Student: The target is UDP-N-acetylmuramate--L-alanine ligase from Candidatus Oscillibacter excrementigallinarum.

Target sequence: MAKELPYKRVVLAFQPHTYSRTAKLFDRFVEELKLADAAIVAEIYAARETNTIGISSGDLCKKVPGSVYCSNLEQVTDRLRAIAQPGDLVLTVGAGDIYRAGEALLKE

Starting minibinder: QNPNIYVVSFRYPEPSEYADGGGITYRIEYKIPGPVNKRGEIDIVVVPEDDEDAEDEIQLRLLKEQRAIAVEALPEALEQQ

Co-folded model of the target and the binder:
């Protein structure tokens, strides 16, 4: 009998890293995002790329029912505060400062 | 009473060269903010078919495994080591 954390759902806030990789991995990102019970997708971190492809995290959200696009850290924080509830496991994943939204959620 | 909300923050470095004969090692920082305020690192070794796939693999690896990694890290943090 495994010991499990007492969480009820997974809330994922993900910031994709770079336009070219997001385009390359688009379908695979969509499939992983669908596994979360609630997904927030922050705008793609550009790094040193120019968005010649014209892709955005909004495109990912169009393929993930129920997900929410956020254009900046403040919007991610506001969304997390709006939806978080007892039993949530909140995961933030990204190369930049998306982790600050998780910290802000707990300072409530 | 407190809400039982568990937060685990994963931060991986921007693409950088980790030259090692057996693969590319990504050091993933994580934070578990809250009363225990735990942080740590997890090394994920990626051996891609070629070097440009390593960054692809790390993002996907984290998306696929984040829950399992959090479940391993959270009990330790709650024990307040």
């Amino acid at each position: 009998m495994a010991k499990e954390l007492p969480y009820k759902r997974v809330v994922l806030a993900f910031q994709p890293h770079t336009y070219s990789r997001t385009a390359k991995l688009f379908d695979r990102f969509v499939e992983e995002l669908k596994l979360a019970d609630a997904a927030i997708v922050a705008e793609i971190y550009a790094a040193r790329e120019t968005n010649t492809i014209g892709i955005s995290s909004g495109d990912l959200c169009k393929k993930v029912p129920g997900s929410v696009y956020c254009s900046n850290l403040e919007q991610v924080t506001d969304r997390l505060r709006a939806i978080a509830q007892p039993g949530d496991l909140v995961l933030t994943v990204g190369a930049g400062d998306i982790y600050r939204a998780g910290e802000a959620l707990l300072k409530e | 009473q407190n809400p039982n909300i568990y937060v685990v923050s994963f931060r991986y470095p921007e693409p950088s060269e980790y030259a090692d004969g057996g693969g590319i090692t990504y050091r993933i920082e994580y934070k578990i903010p809250g009363p225990v305020n735990k942080r740590g690192e997890i090394d994920i070794v990626v051996v891609p078919e070629d070097d440009e796939d390593a960054e692809d693999e790390i993002q996907l690896r984290l998306l696929k495994e984040q829950r399992a990694i959090a479940v391993e890290a959270l009990p330790e943090a709650l024990e307040q080591q």

Nothing is measured in a lab; structures and outcomes alike are computed predictions.

The first mutant is I5V+L60F+L63R. Binder I5 touches target A84 and Q85, L60 touches target L25, R28 and F29, and L63 touches target F14, F29 and E32. Would it bind more weakly or strongly than the start?

Tutor: Far more weakly, the prediction says. No reliable pose emerges, so contacts cannot explain it, though arginine seems ill-suited to a patch of phenylalanines.

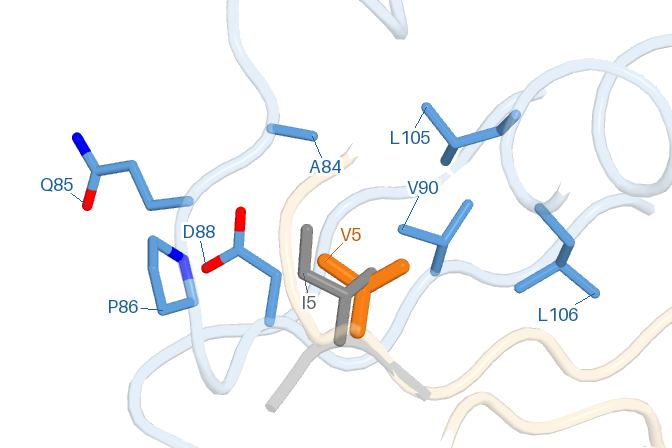
I5V near target A84 and Q85, with the old side chain gray, the new one orange and target residues blue. Throughout, dashed lines are the polar contacts of just the one model drawn; the discussion ignores those that don't recur across predictions.

Student: Y6 touches target P6 and L89, D56 forms salt bridges with target R21 and K24, and L74 touches target L5. Does Y6H+D56F+L74K outperform the start?

Tutor: No, it is predicted to fall far short, again without a trustworthy pose. Removing the acid facing two positive residues is one suspect.

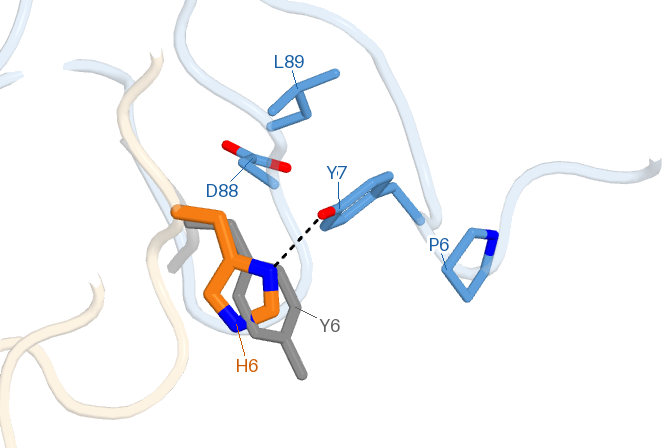
Y6H near target P6 and L89.

Student: Evaluate Y6F+S9N+K31E. Besides those contacts, Y6 pairs its backbone with target D88 and V90. S9 hydrogen-bonds to target T92, and K31 forms a salt bridge with target E103.

Tutor: A better predicted binder, which becomes the current lead. F6 keeps the pairing and adds target L5 and Y7. N9 holds T92 and also bonds to target Y99's backbone. These gains may outweigh placing E31 beside a like charge.

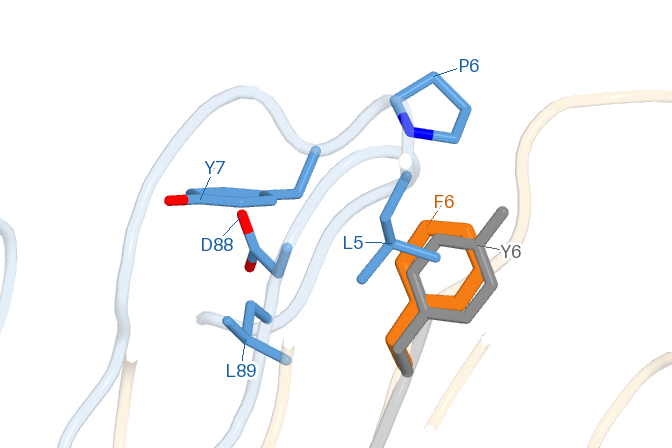
Y6F near target L5, P6, Y7 and L89.

Student: P33 rests on target E103 and L106, E57 has no steady contact, and V71 touches target Y7. Would P33S+E57L+V71E be weaker or stronger than the current lead?

Tutor: Stronger, most likely, and it is carried forward. E71 hydrogen-bonds to target Y7 and reaches L5, while binder Y12 gains a bond to target H17. Those bonds may help, since S33 only grazes the target and L57 stays clear.

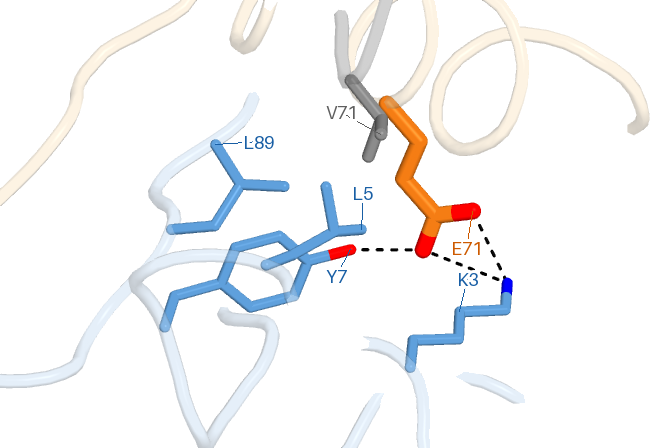
V71E near target L5 and Y7.

Student: Q1 brushes target L106 and E108, A19 has no lasting contact, and Q66 touches target V93. Does Q1N+A19L+Q66S beat the current lead?

Tutor: Yes, in the prediction, so all three stay. The new residues hardly touch the target, but binder L63 gains target L12 and binder A70 gains L89. Perhaps the smaller serine lets the helix settle closer.

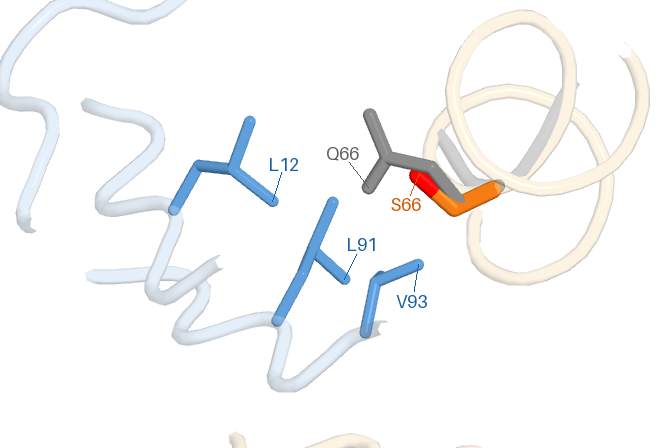
Q66S near target L91 and V93.

Student: Evaluate V8G+E55N+L63V. V8 pairs with target V90 and T92 and touches L91, E55 forms a salt bridge with target R21, and L63 contacts target L12, F14, F29 and E32.

Tutor: A much worse predicted binder. G8 keeps the pairing but loses L91, V63 loses L12 and F29, and the salt bridge goes. Smaller side chains probably leave the hydrophobic surface underfilled.

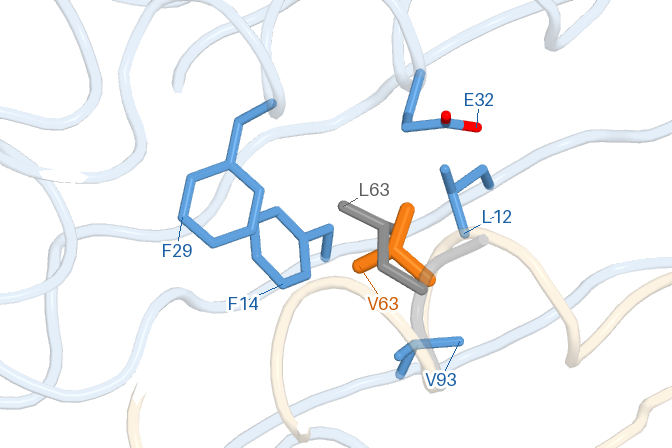
L63V near target L12, F14 and F29.

Student: Y12 bonds to target H17 and lies against G94 and A95, E55 pairs with target R21, and L78 touches target P6. Would Y12F+E55K+L78F be weaker or stronger?

Tutor: Weaker, most likely. F12 still packs but lacks the hydroxyl for hydrogen bonding, K55 puts a positive charge against R21, and F78 loses contact. Each could contribute.

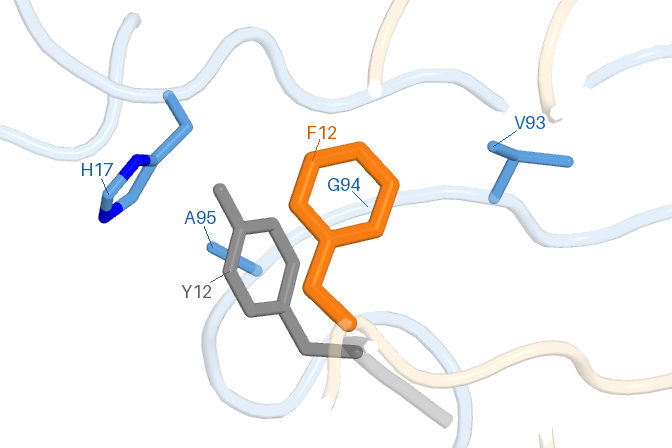
Y12F near target H17, G94 and A95.

Student: F10 pairs with target T92 and touches V93, Y12 holds target H17, and E71 bonds to target Y7. Does F10W+Y12R+E71R outperform the current lead?

Tutor: No, it is predicted to trail badly. W10 only skims the target strand, R12 loses steady contact, and R71 leaves Y7. Tryptophan may be too bulky here.

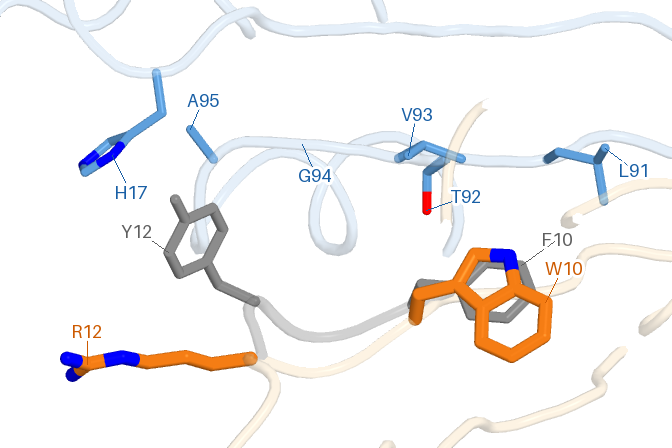
F10W and Y12R near target H17, T92 and V93.

Student: Evaluate F10M+E71Y+L74A. F10 covers target V93, while E71 and L74 both touch target Y7.

Tutor: Much worse, as modelled. M10 pairs with the target backbone but loses V93, and neither Y71 nor A74 holds Y7. Backbone pairing apparently needs side-chain support.

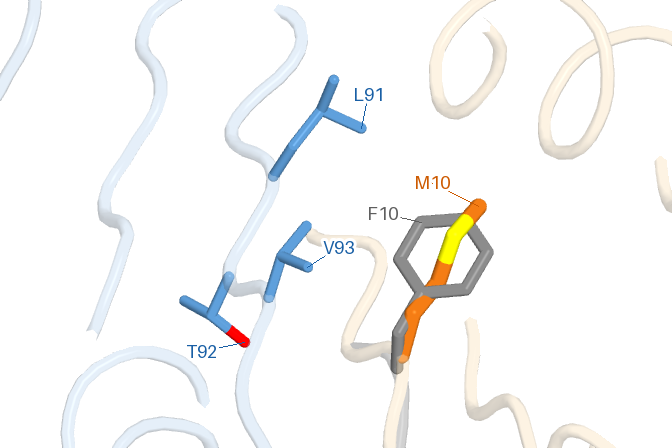
F10M near target T92 and V93.

Student: E55 pairs with target R21, L63 sits among target L12, F14 and F29, and A70 touches target L89. Would E55N+L63F+A70L be weaker or stronger?

Tutor: Far weaker, by prediction. F63 trades target L12 for L33, L70 adds L91, and both the salt bridge and binder Y12's hydrogen bond disappear. Extra bulk may displace the helix.

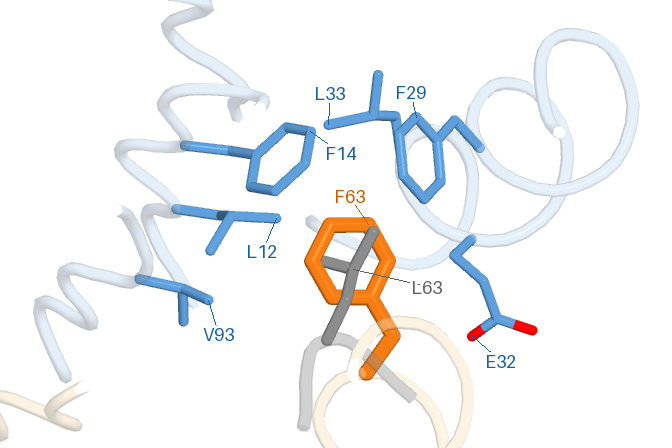
L63F near target L12, F14, F29 and L33.

Student: V8 touches target L91, N9 bonds to target T92, and R11 rests on target Y99. Does V8T+N9Q+R11Y improve on the current lead?

Tutor: No, it is expected to underperform. The more polar T8 loses L91, and the longer Q9 bonds to Y99's backbone instead of T92. Y11 keeps its contact, so I suspect the strand replacements.

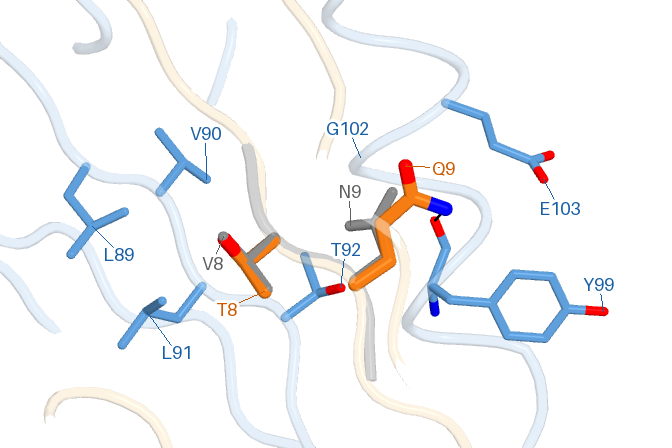
N9Q and V8T near target L91, T92 and Y99.

Student: Evaluate F6Q+S33E+R67K. F6 touches target P6, S33 grazes target L106, and R67 touches target V10.

Tutor: Equivalent in predicted binding, so the current lead stays. Q6 keeps the backbone pairing and touches L89, K67 retains V10, and E33 sits near the like-charged E103. Position 6 apparently needs no aromatic ring.

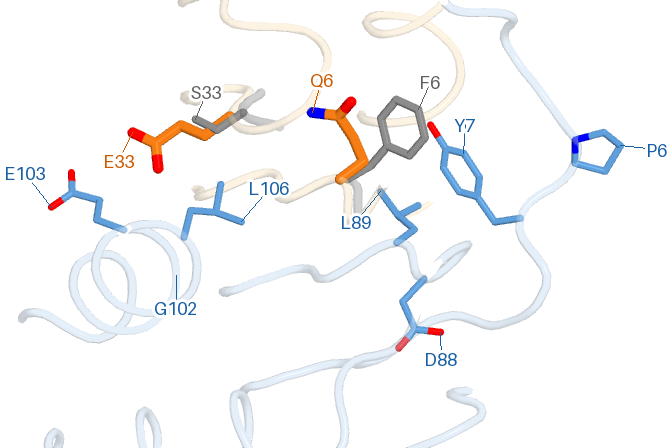
F6Q and S33E near target P6, L89 and E103.

Student: R11 touches target Y99, G34 brushes target L106, and E55 pairs with target R21. Would R11W+G34Y+E55Y be weaker or stronger?

Tutor: Probably neither, and the current lead stands. W11 keeps Y99, Y34 rests on L106, and Y55 lies against H17 and R21. New packing may offset the lost salt bridge.

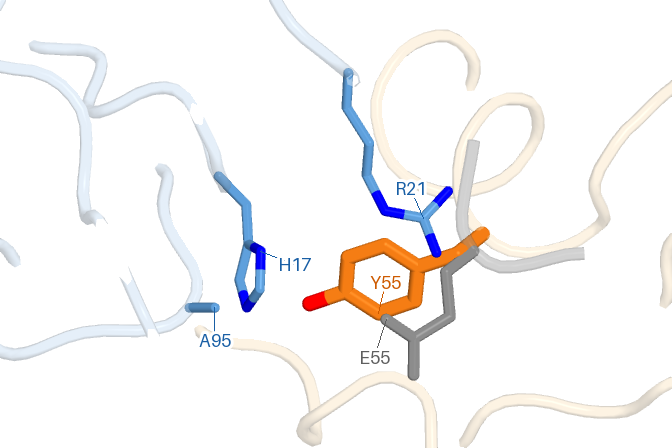
E55Y near target H17 and R21.

Student: E55 pairs with target R21, Q59 bonds to target H17's backbone, and A70 touches target L89. Does E55K+Q59L+A70D outperform the current lead?

Tutor: No, its predicted binding is far poorer. K55 bonds to R21 only through its backbone, L59 adds target F14 and P16 but loses its hydrogen bond, and D70 shifts to Y7. The lost polar pairings, or an acid replacing alanine beside L89, could be responsible.

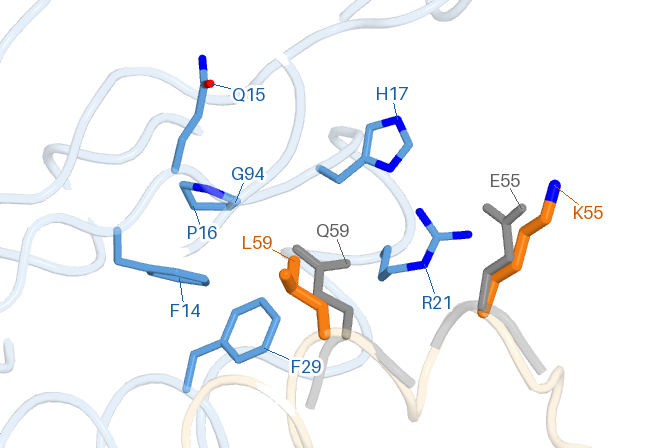
Q59L and E55K near target F14, H17 and R21.

Student: Evaluate I5R+Y12F+D56H. I5 touches target A84 and Q85, Y12 bonds to target H17, and D56 pairs with target R21 and K24.

Tutor: A much worse predicted binder. R5 gains a salt bridge with target E108, but F12 leaves H17 and H56 loses both charge pairings, which seem to matter more.

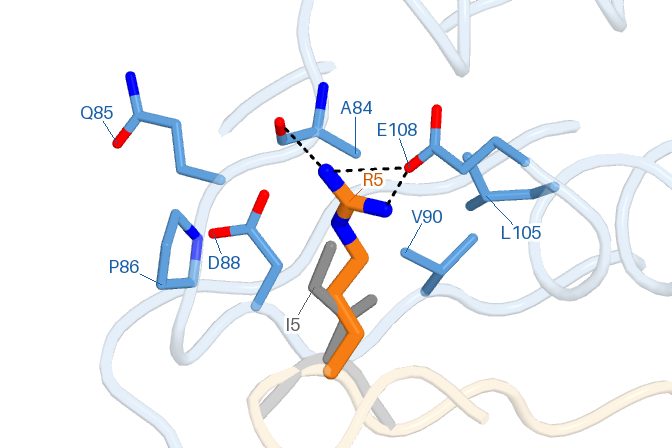
I5R near target A84, L105 and E108.

Student: R11 touches target Y99, Y12 holds target H17, and L78 touches target P6. Would R11I+Y12D+L78E be weaker or stronger?

Tutor: Weaker, most likely. I11 keeps Y99, D12 trades H17 for a bond to target G96's backbone, and E78 loses contact. A short acid probably cannot substitute for tyrosine's ring and reach.

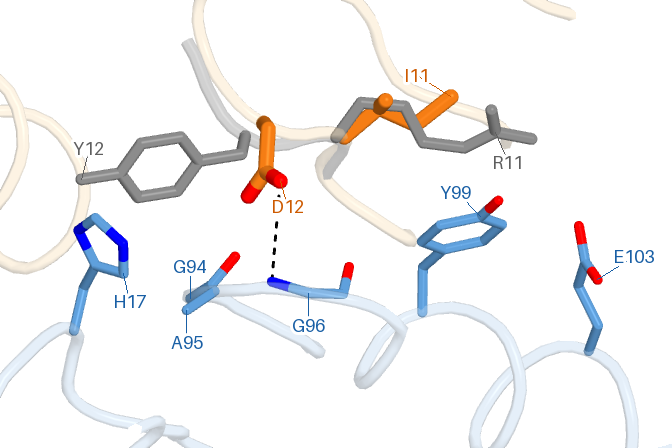
Y12D and R11I near target H17, G96 and Y99.

Student: F6 touches target P6, while E55 and D56 pair with target R21, and D56 also with K24. Does F6L+E55Q+D56V beat the current lead?

Tutor: No, it is predicted to do far worse. L6 keeps the backbone pairing, much as glutamine did, so neutralizing both acids is the likelier cause.

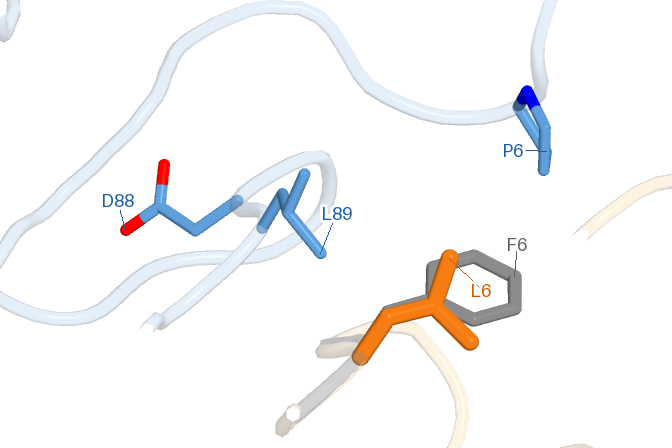
F6L near target P6, D88 and L89.

Student: Evaluate V8T+L62K+S66T. V8 touches target L91, L62 touches target V93, and S66 grazes both.

Tutor: Much worse, by prediction. T66 packs against both, but T8 loses L91 and its backbone bond to V90, and K62 scarcely reaches V93. This hydrophobic face probably tolerates polarity poorly at 8 and 62.

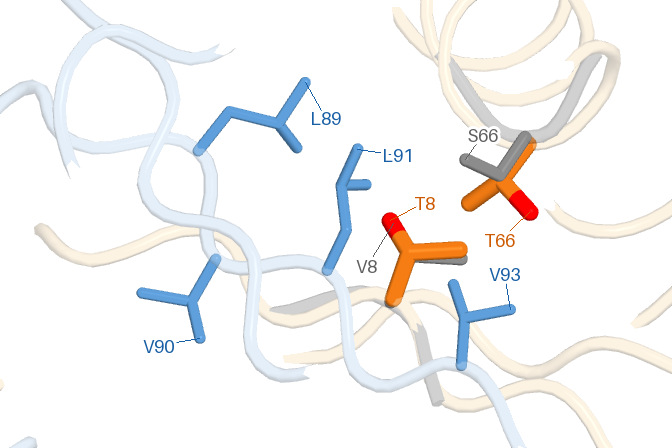
V8T and S66T near target V90, L91 and V93.

Student: F6 pairs with target D88 and V90, R11 touches target Y99, and E31 sits beside target E103. Would F6P+R11I+E31T be weaker or stronger?

Tutor: Probably about equal, leaving the current lead in place. Lacking a backbone NH, binder P6 loses the D88 bond, but keeps V90 and touches target Y7 and L89. I11 and T31 make no steady contact, suggesting these positions contribute little, or that relieving repulsion offsets the losses.

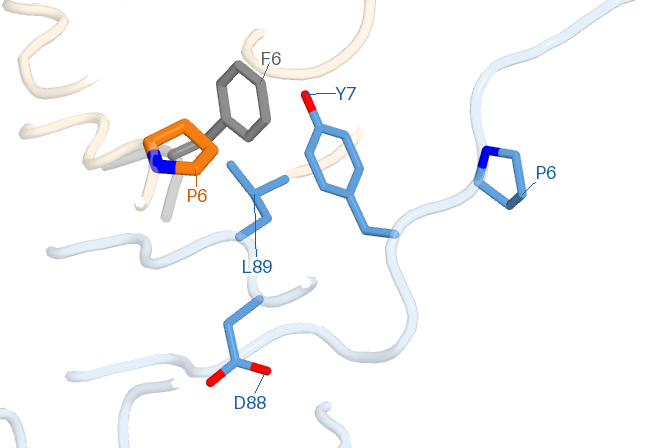
F6P near target Y7, D88 and L89.

Student: Which design is best overall?

Tutor: The one combining Y6F+S9N+K31E, P33S+E57L+V71E and Q1N+A19L+Q66S, predicted to bind far better than the start.

Final sequence: NNPNIFVVNFRYPEPSEYLDGGGITYRIEYEISGPVNKRGEIDIVVVPEDDEDAEDLIQLRLLKESRAIAEEALPEALEQQ

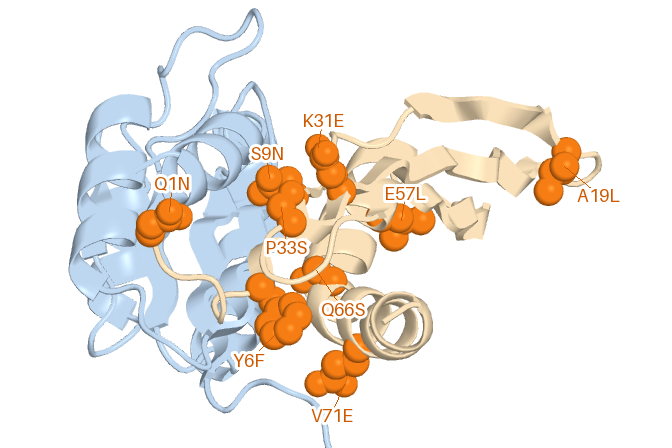
The final complex, with the target pale blue, the binder pale orange and side chains differing from the start as orange spheres.

Student: What does this target want from a binder?

Tutor: Replacements always come in groups, so each preference is an inference. The predictions favor a binder strand paired with target V90 and T92, with hydrophobic V8 and F10 covering target L91 and V93, N9 bonding to target T92, and Y12 reaching target H17.

On the binder helix, they favor an acid at 56 facing target R21 and K24, glutamine at 59 for target H17's backbone, and leucines at 60, 62 and 63 for the hydrophobic patch. A small residue suits 70, while E71 and L74 hold target Y7. Position 55 works with glutamate or possibly tyrosine, and 6, 11, 31 and 33 look more forgiving.

They argue against removing the acid at 56, putting lysine at 55, resizing L63, replacing F10 or Y12, and adding polarity at 8, 62 or 70.